Designing a minibinder against a Lin0512 family protein

The site on this Lin0512 family protein posed a problem of mixed chemistry. It consisted mostly of β-strands, on which nonpolar side chains lay close to charged ones, so a partner had to cover greasy surface while accommodating groups that prefer water. All structures and outcomes described here were predicted by computation, and none was measured.

Target sequence: MTVIFIELGMGVDLHGQDATVAAKRACRDAIQENSMPGLRSILPGNTLDNMKVRVKLGVPVPAEQVDIEEVKKSFPYGQVEVEIVPGGLICSSGVVLPDKGDKNDEVIIVNAAVEVGY

Starting minibinder, 64 residues: MFRVTIYDRRGRVLFSAEAPSRDEAIDVLLRAAAELAVRRLYSRVRIEDLDNGREFPVHARYRN

Modelled complex:
Amino acid sequence: MTVIFIELGMGVDLHGQDATVAAKRACRDAIQENSMPGLRSILPGNTLDNMKVRVKLGVPVPAEQVDIEEVKKSFPYGQVEVEIVPGGLICSSGVVLPDKGDKNDEVIIVNAAVEVGY
Amino acid sequence: MFRVTIYDRRGRVLFSAEAPSRDEAIDVLLRAAAELAVRRLYSRVRIEDLDNGREFPVHARYRN
């Protein structure tokens, strides 16, 4: 893979202890639409077909709690690969809202490094 | 050999580490950056290839 640039993002799941939600938000934060202007013109063949996206997620809970296929849906184009490594953060909100799905007061924070290239 | 460096809004180094590969540099970054990002302490991240002097463009996106 030839890396053109790296995008950093962070995602938070305040309630429900859902690492997949936090991961999706981290990916969306990293790849906001304005990061893609002109990308097609610098790719081989002026097309997104050959674009590779390698996502590394720092996750503070066991990796199996993250639905990788659901996370890949955050990327509208490209050949997407997702890897999960130790990272992110768990902190306490001090608030438990069972109506929002909370099992405890933990806030799950995932950070992402998105390598874009070909 | 790669170097990852995290800077605050004033350009001071908050964190720096060396790693033998880009993948390992990113691993170290993901472990170091989460609390700094939550607390909004850093403004810039730099990843350098020390063997050839290449610096990768790294974008920290607007979050607010």

At the start, the binder's first helix lay across the target's strands, while a loop near its C-terminus made backbone hydrogen bonds to target Ile6 and Leu8. Each round mutated the running best, initially this starting design, and mutations were carried forward only if the variant improved on it.

In round 1, D23W/R31F/A34V roughly matched the running best in predicted binding. On the binder's helix, Asp23 had formed a salt bridge with target Arg54. Trp23 instead lay against target Arg54, Lys56, Glu83 and Glu115 and hydrogen-bonded to Glu83. Binder Val34 added contact with target Asn111, while Phe31 found no lasting partner. The extra packing brought no net benefit.

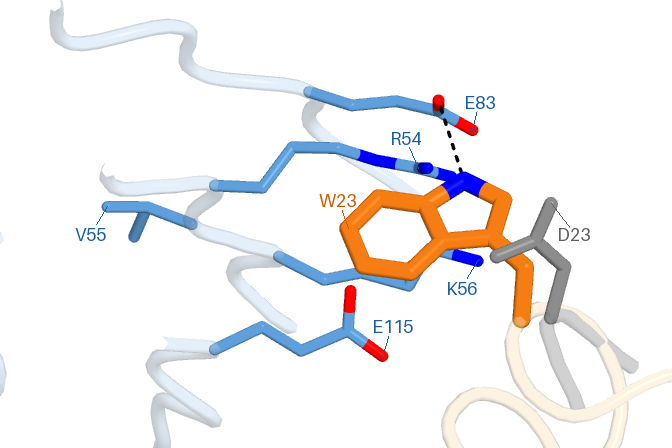
D23W beside target Arg54, Lys56, Glu83 and Glu115, with the old side chain gray, the new one orange and target residues blue. Each close-up shows one of several predicted models, with close polar atoms joined by dashes; the text goes by what most predictions agree on, which may be fewer bonds.

For the R63E variant of round 2, binding was expected to be on par with the running best's. Reversing this charge in the binder's tail removed a salt bridge to target Asp29 and put nothing in its place, suggesting that the pair had contributed little.

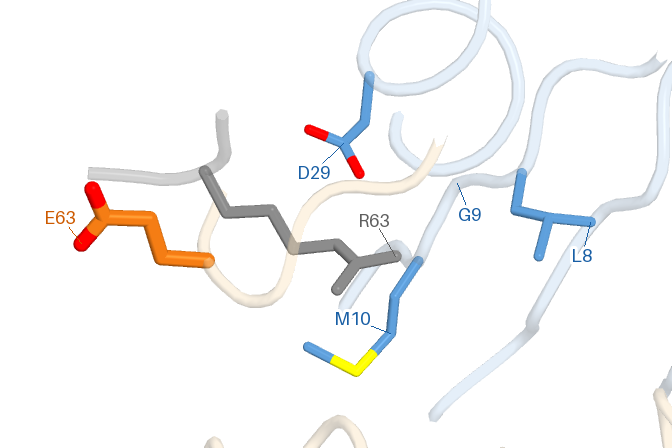
R63E with target Leu8, Met10 and Asp29.

After H59F in round 3, the modeled interface was plausibly as stable as before. In the binder's loop, phenylalanine lost histidine's hydrogen bond to target Glu7, but kept the packing against Phe5 and Glu7 and the backbone bonds to Ile6 and Leu8. The side-chain hydrogen bond therefore seemed dispensable.

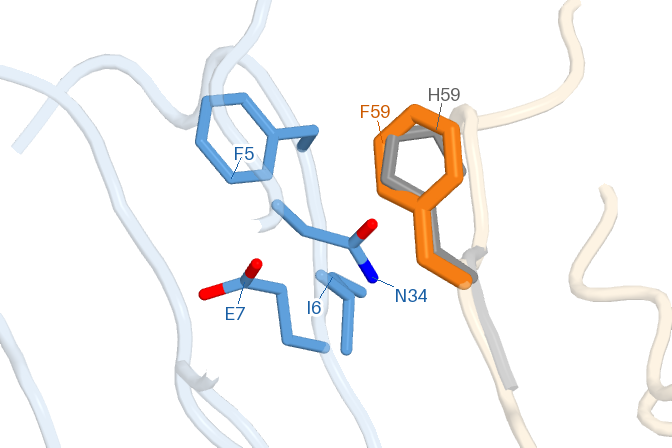
H59F with target Phe5, Ile6, Glu7 and Asn34.

The verdict on F56I in round 4 was improved predicted binding, and this variant became the running best. Binder Phe56, in the same loop, had rested on target Val3, whereas Ile56 rested on Ile6. On the helix, binder Ile26 also reached target Ile6, and Arg22 settled against target Val3. The smaller, branched side chain may have let helix and loop close together around that nonpolar strand.

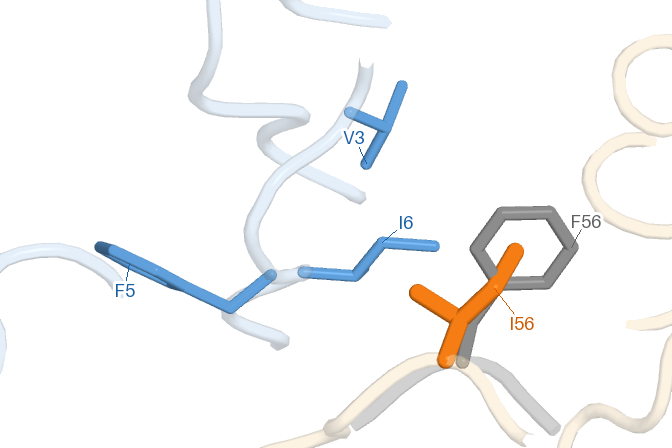
F56I with target Val3, Phe5 and Ile6.

Round 5 modeled R31Q, which appeared to leave binding unaffected. Arg31 on the binder's helix had only grazed target Pro86, and glutamine likewise brushed Pro86 and Gly87. A charge at this edge of the interface apparently mattered little.

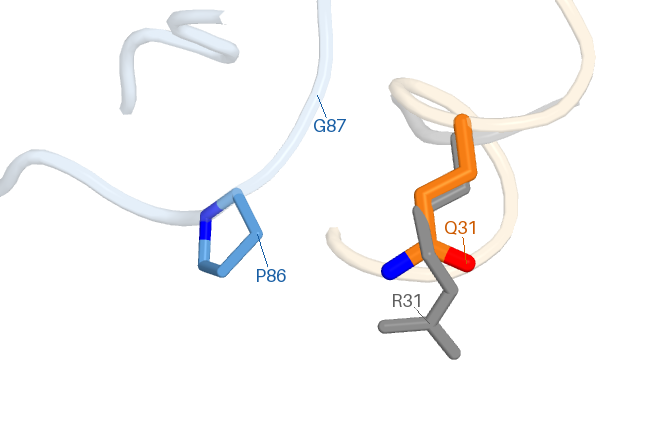
R31Q with target Pro86 and Gly87.

When A33L/A34S/H59R was introduced in round 6, the complex was predicted to be tighter, and all three mutations joined F56I in the running best. Binder Arg59 kept the loop's backbone bonds, formed a salt bridge with target Glu7 and hydrogen-bonded to target Asn34, contacts suited to a long, positive side chain. On the helix, Ser34 hydrogen-bonded to the backbone of target Gly88, where alanine had simply packed, and Leu33 lightly touched target Leu8 and Asn111. No single mutation could be given the credit.

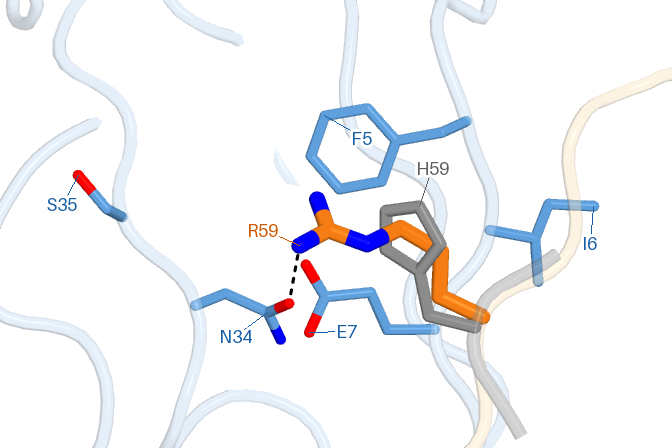
H59R with target Phe5, Ile6, Glu7 and Asn34.

In round 7, V58L fell far below the running best in predicted binding. Binder Val58 had packed against target Leu8. Leucine touched Ile6 as well, but neighboring binder Arg59 lost its backbone bond to target Leu8, and Arg61 lost its salt bridge to target Glu33. The longer side chain probably pushed the loop away from the strand with which it paired.

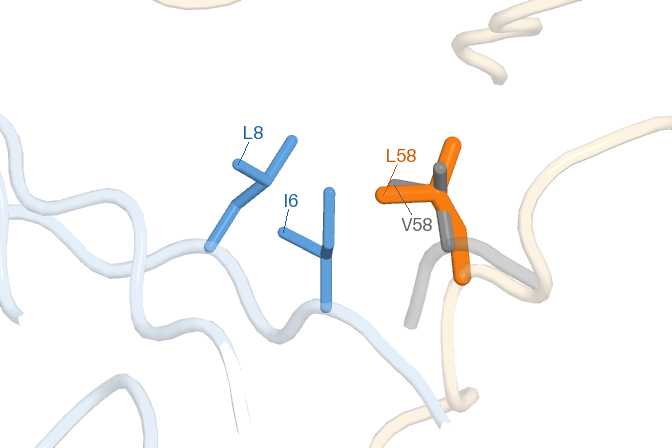
V58L with target Ile6 and Leu8.

For R31A/L33Y/A60G in round 8, expected binding was far weaker than the running best's. On the helix, Tyr33 packed against target Leu8 and Asn111 more fully than leucine had, and Ala31 gave up a marginal touch on target Pro86. In the loop, Gly60 kept little of alanine's contact with target Leu8. Crowding by the ring or slack from the glycine could have been responsible, but the two were not separated.

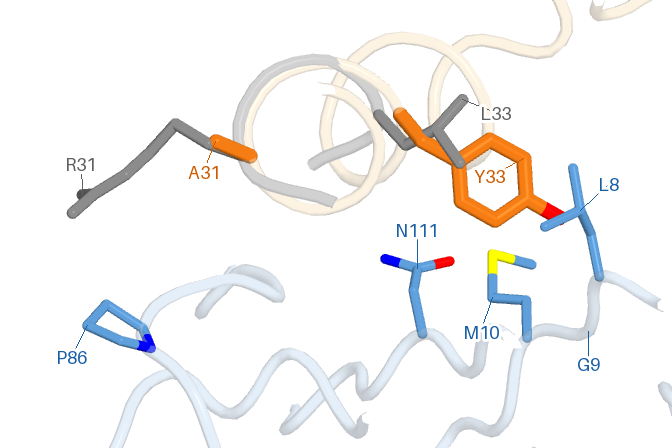
L33Y and R31A with target Leu8, Met10, Pro86 and Asn111.

The computed interface after R22K in round 9 was plausibly just as stable. At this helix position, lysine reproduced arginine's packing against target Val3 and its salt bridge with Glu115, and it too sat near the like charge of target Arg54. Either long, positive side chain seemed to serve.

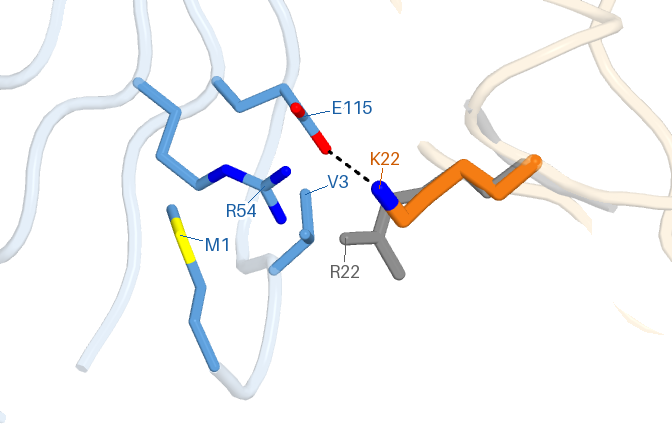
R22K with target Val3, Arg54 and Glu115.

The verdict on R22E/L30M/V58N in round 10 was much worse predicted binding. The binder could not be placed reliably, so only the old contacts offered clues. Glu22 put an acid where arginine had paired with target Glu115, Met30 replaced a leucine nestled among target Lys56, Gly58, Asn111, Ala112 and Ala113, and Asn58 put a polar amide where valine had covered target Leu8. Any of these might have hurt.

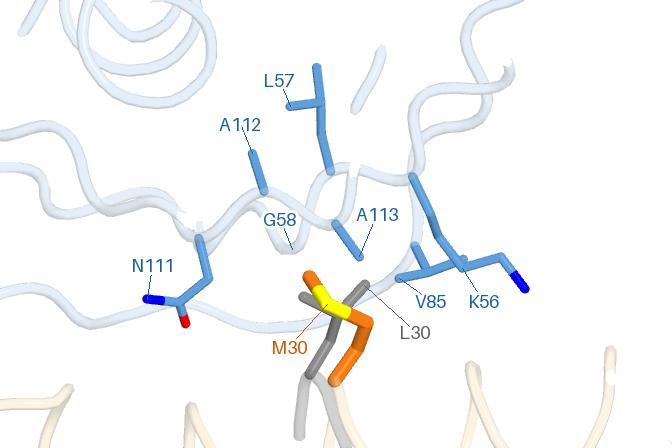
L30M with target Lys56, Gly58, Asn111, Ala112 and Ala113.

Round 11 modeled L33P, which appeared to impair binding severely. Binder Leu33 had made only glancing contact with target Leu8 and Asn111, and proline still brushed Asn111. Proline, however, lacks the amide hydrogen that a helix needs. Binder Val38, farther along, lost contact with target Ile109, consistent with a distorted helix.

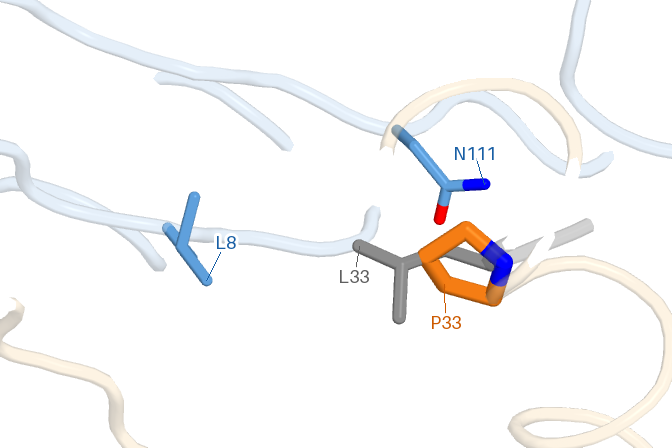
L33P with target Leu8 and Asn111.

When D27Y/R59P/R61L was introduced in round 12, the predicted complex was far weaker and its arrangement uncertain. The mutations removed the charges that had linked binder Asp27 to target Lys56, Arg59 to target Glu7, and Arg61 to target Asp29 and Glu33. Pro59 also could not donate a backbone hydrogen bond to the target's strand, a likely but unisolated cause.

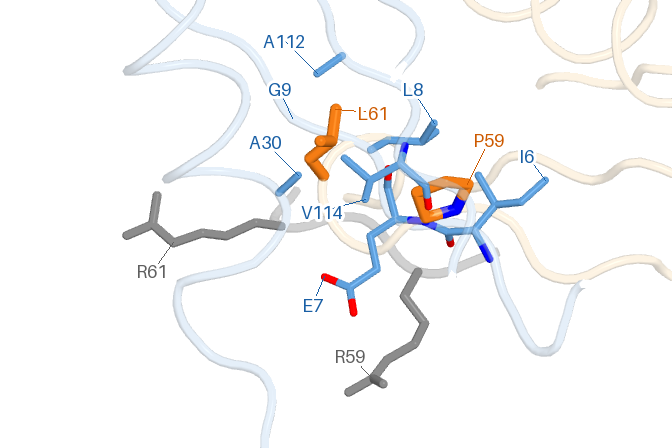
R59P and R61L laid onto the earlier design's pose, with target Ile6, Glu7, Leu8 and Ala30.

In round 13, D27V/Y42M/R63P stood about level with the running best in predicted binding. Val27 on the helix still leaned on target Lys56, though without a salt bridge. In the loops, Met42 lost a faint contact with target Leu8, and Pro63 lost the salt bridge that arginine by then made with target Glu33. Neither ion pair seemed essential, although the mutations could have offset one another.

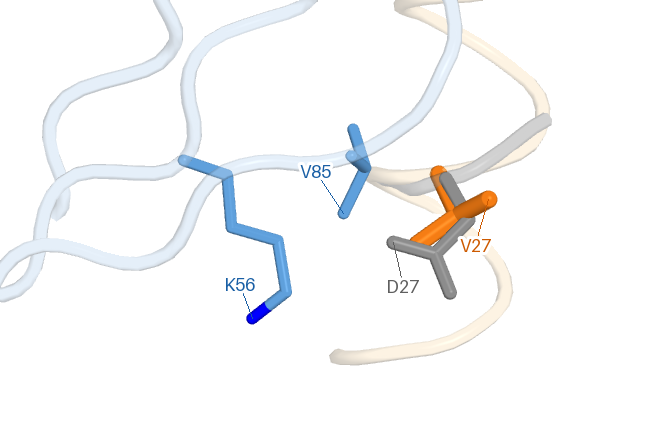
D27V with target Lys56 and Val85.

For L29Y/R31M/R61E in round 14, binding was expected to be much weaker, and no dependable arrangement emerged. Leu29 on the binder's helix had packed against target Leu8, where tyrosine may have been too bulky. Binder Arg61 had paired with target Asp29 and Glu33, which would probably repel glutamate. Binder Arg31 had been peripheral and replaceable, making it the least likely culprit.

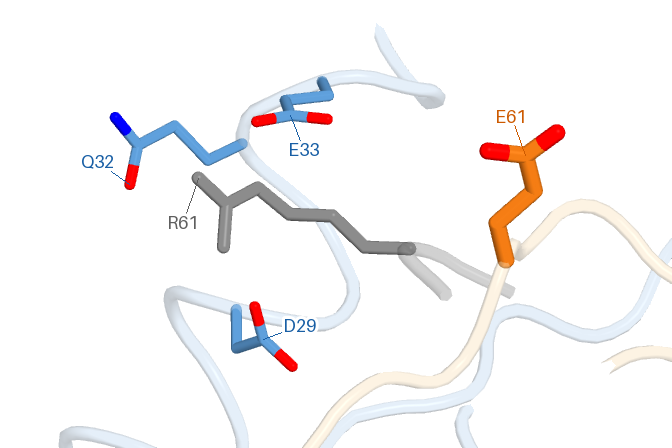
R61E with target Asp29, Gln32 and Glu33.

After E35F in round 15, the modeled interface was plausibly less stable. Glu35 on the helix had lain against target Leu89, presumably through its methylene groups, whereas phenylalanine made no lasting contact. Binder Arg61 also lost its salt bridge to target Glu33. A more hydrophobic side chain apparently did not help when its shape failed to suit the surface.

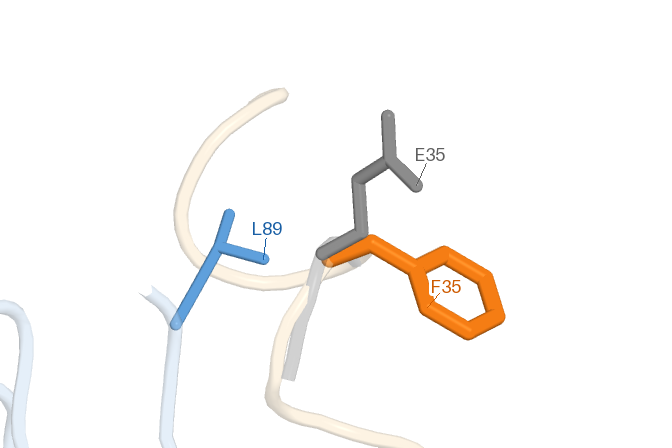
E35F with target Leu89.

The verdict on L30A in round 16 was a large loss of predicted binding, with no trustworthy placement of the binder. Leu30 had reached from the helix into the patch formed by target Lys56, Gly58, Asn111, Ala112 and Ala113. The small residues there probably left a hollow that leucine filled and alanine could not. As a lone mutation, this pointed to Leu30 as an anchor.

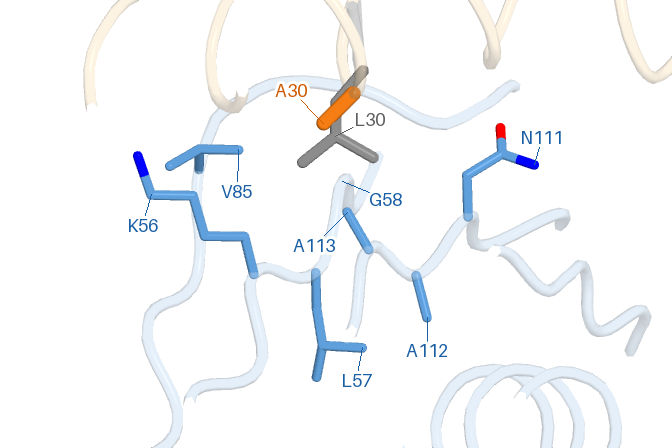
L30A with target Lys56, Gly58, Asn111, Ala112 and Ala113.

Round 17 modeled R46V, which appeared to make no difference to binding. Neither residue at this position on the binder's third strand made steady contact with the target. Elsewhere, binder Ser34 gained packing against target Gly88 and Arg61 lost its pairing with target Glu33, to no net effect.

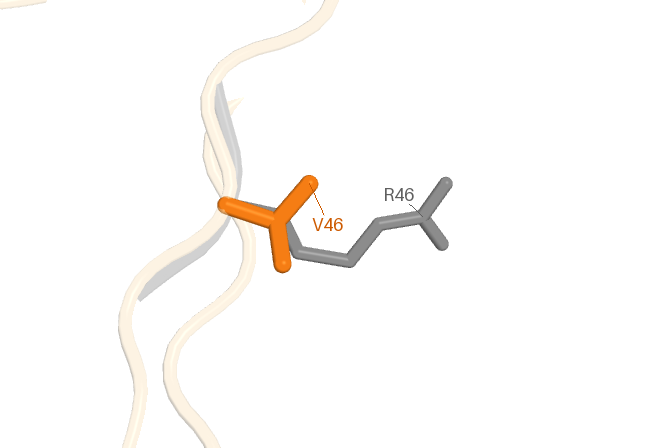
R46V, with no target residue near enough to be drawn.

When R63G was introduced in round 18, the complex was predicted to be tighter, and this variant became the running best. Glycine in the binder's tail made no steady contact, and the salt bridges from binder positions 61 and 63 to target Glu33 both disappeared. Binder Ser34 gained packing against target Gly88, but it had done so in round 17 without benefit. The contacts did not explain the improvement.

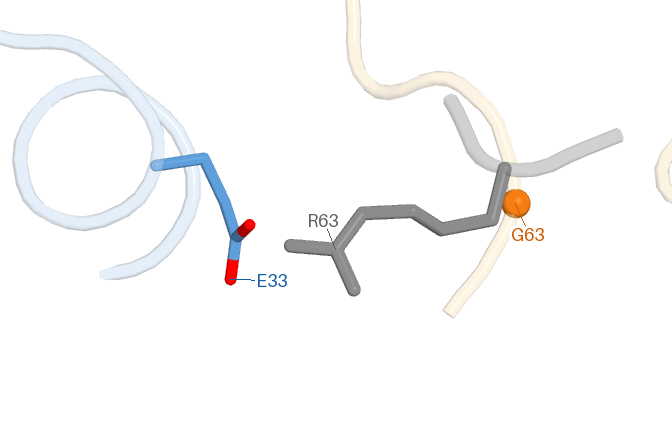
R63G with target Glu33.

In round 19, D23M underperformed the running best in predicted binding. Met23 on the helix kept the backbone hydrogen bond to target Lys56 but lost aspartate's salt bridge to it, which apparently outweighed any relief from the like charge of target Glu115. Tryptophan had been tolerated here in round 1, perhaps because its added contacts or the accompanying mutations compensated.

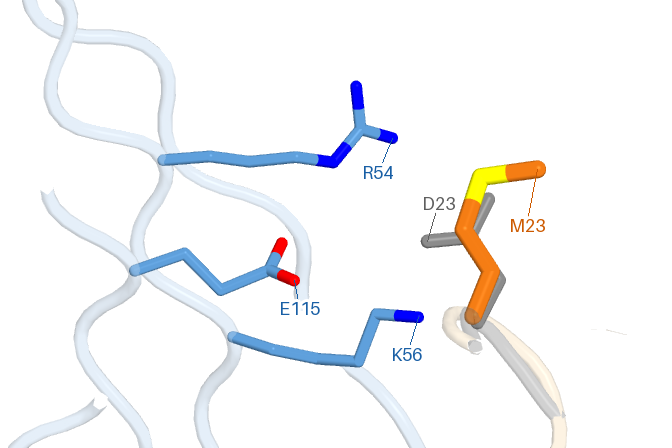
D23M with target Arg54, Lys56 and Glu115.

The best design overall came from round 18 and carried A33L/A34S/F56I/H59R/R63G. Its predicted binding was far better than the starting design's, and its interface was modeled with confidence.

Final sequence: MFRVTIYDRRGRVLFSAEAPSRDEAIDVLLRALSELAVRRLYSRVRIEDLDNGREIPVRARYGN

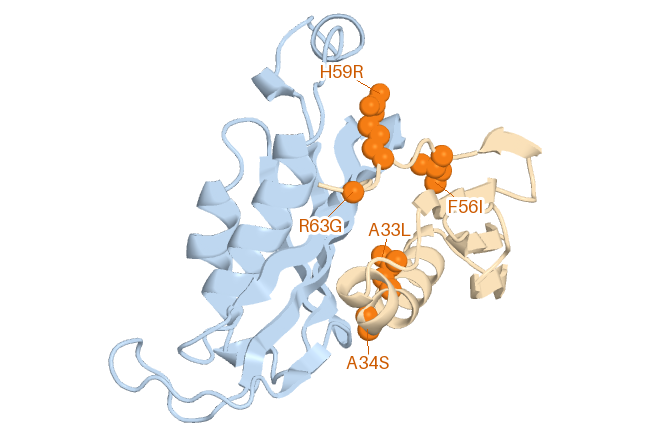
The whole final complex, with the target pale blue, the binder pale orange and the side chains that differ from the start as orange spheres.

Against this target, the predictions favored an unbroken helix presenting well-fitted aliphatic side chains. Binder Leu30 was the clearest anchor, over target Gly58 and Asn111 to Ala113. It was flanked by Ile26 on target Ile6, Leu29 on target Leu8 and Val38 on target Leu89 and Ile109. Around these, the favored binder had a positive residue at 22 for target Glu115, aspartate at 23 for target Lys56 and glutamate at 35 against target Leu89. Its serine at 34 bonded to target Gly88, though that mutation was never tested alone.

The predictions also favored a loop paired through its backbone with target Ile6 and Leu8, with compact, β-branched side chains at binder positions 56 and 58 and alanine retained at 60. Arginines at 59 and 61 complemented target Glu7 and Asp29, although their support came from combined mutations. Glycine did best at binder position 63, while 31 and 46 tolerated change. The clearest things to avoid in the binder were shrinking Leu30, lengthening Val58, putting proline in the helix, and placing phenylalanine at 35 or methionine at 23. Proline at 59 and acids at 22 or 61 were also suspect, having appeared only in combinations predicted to bind far more weakly.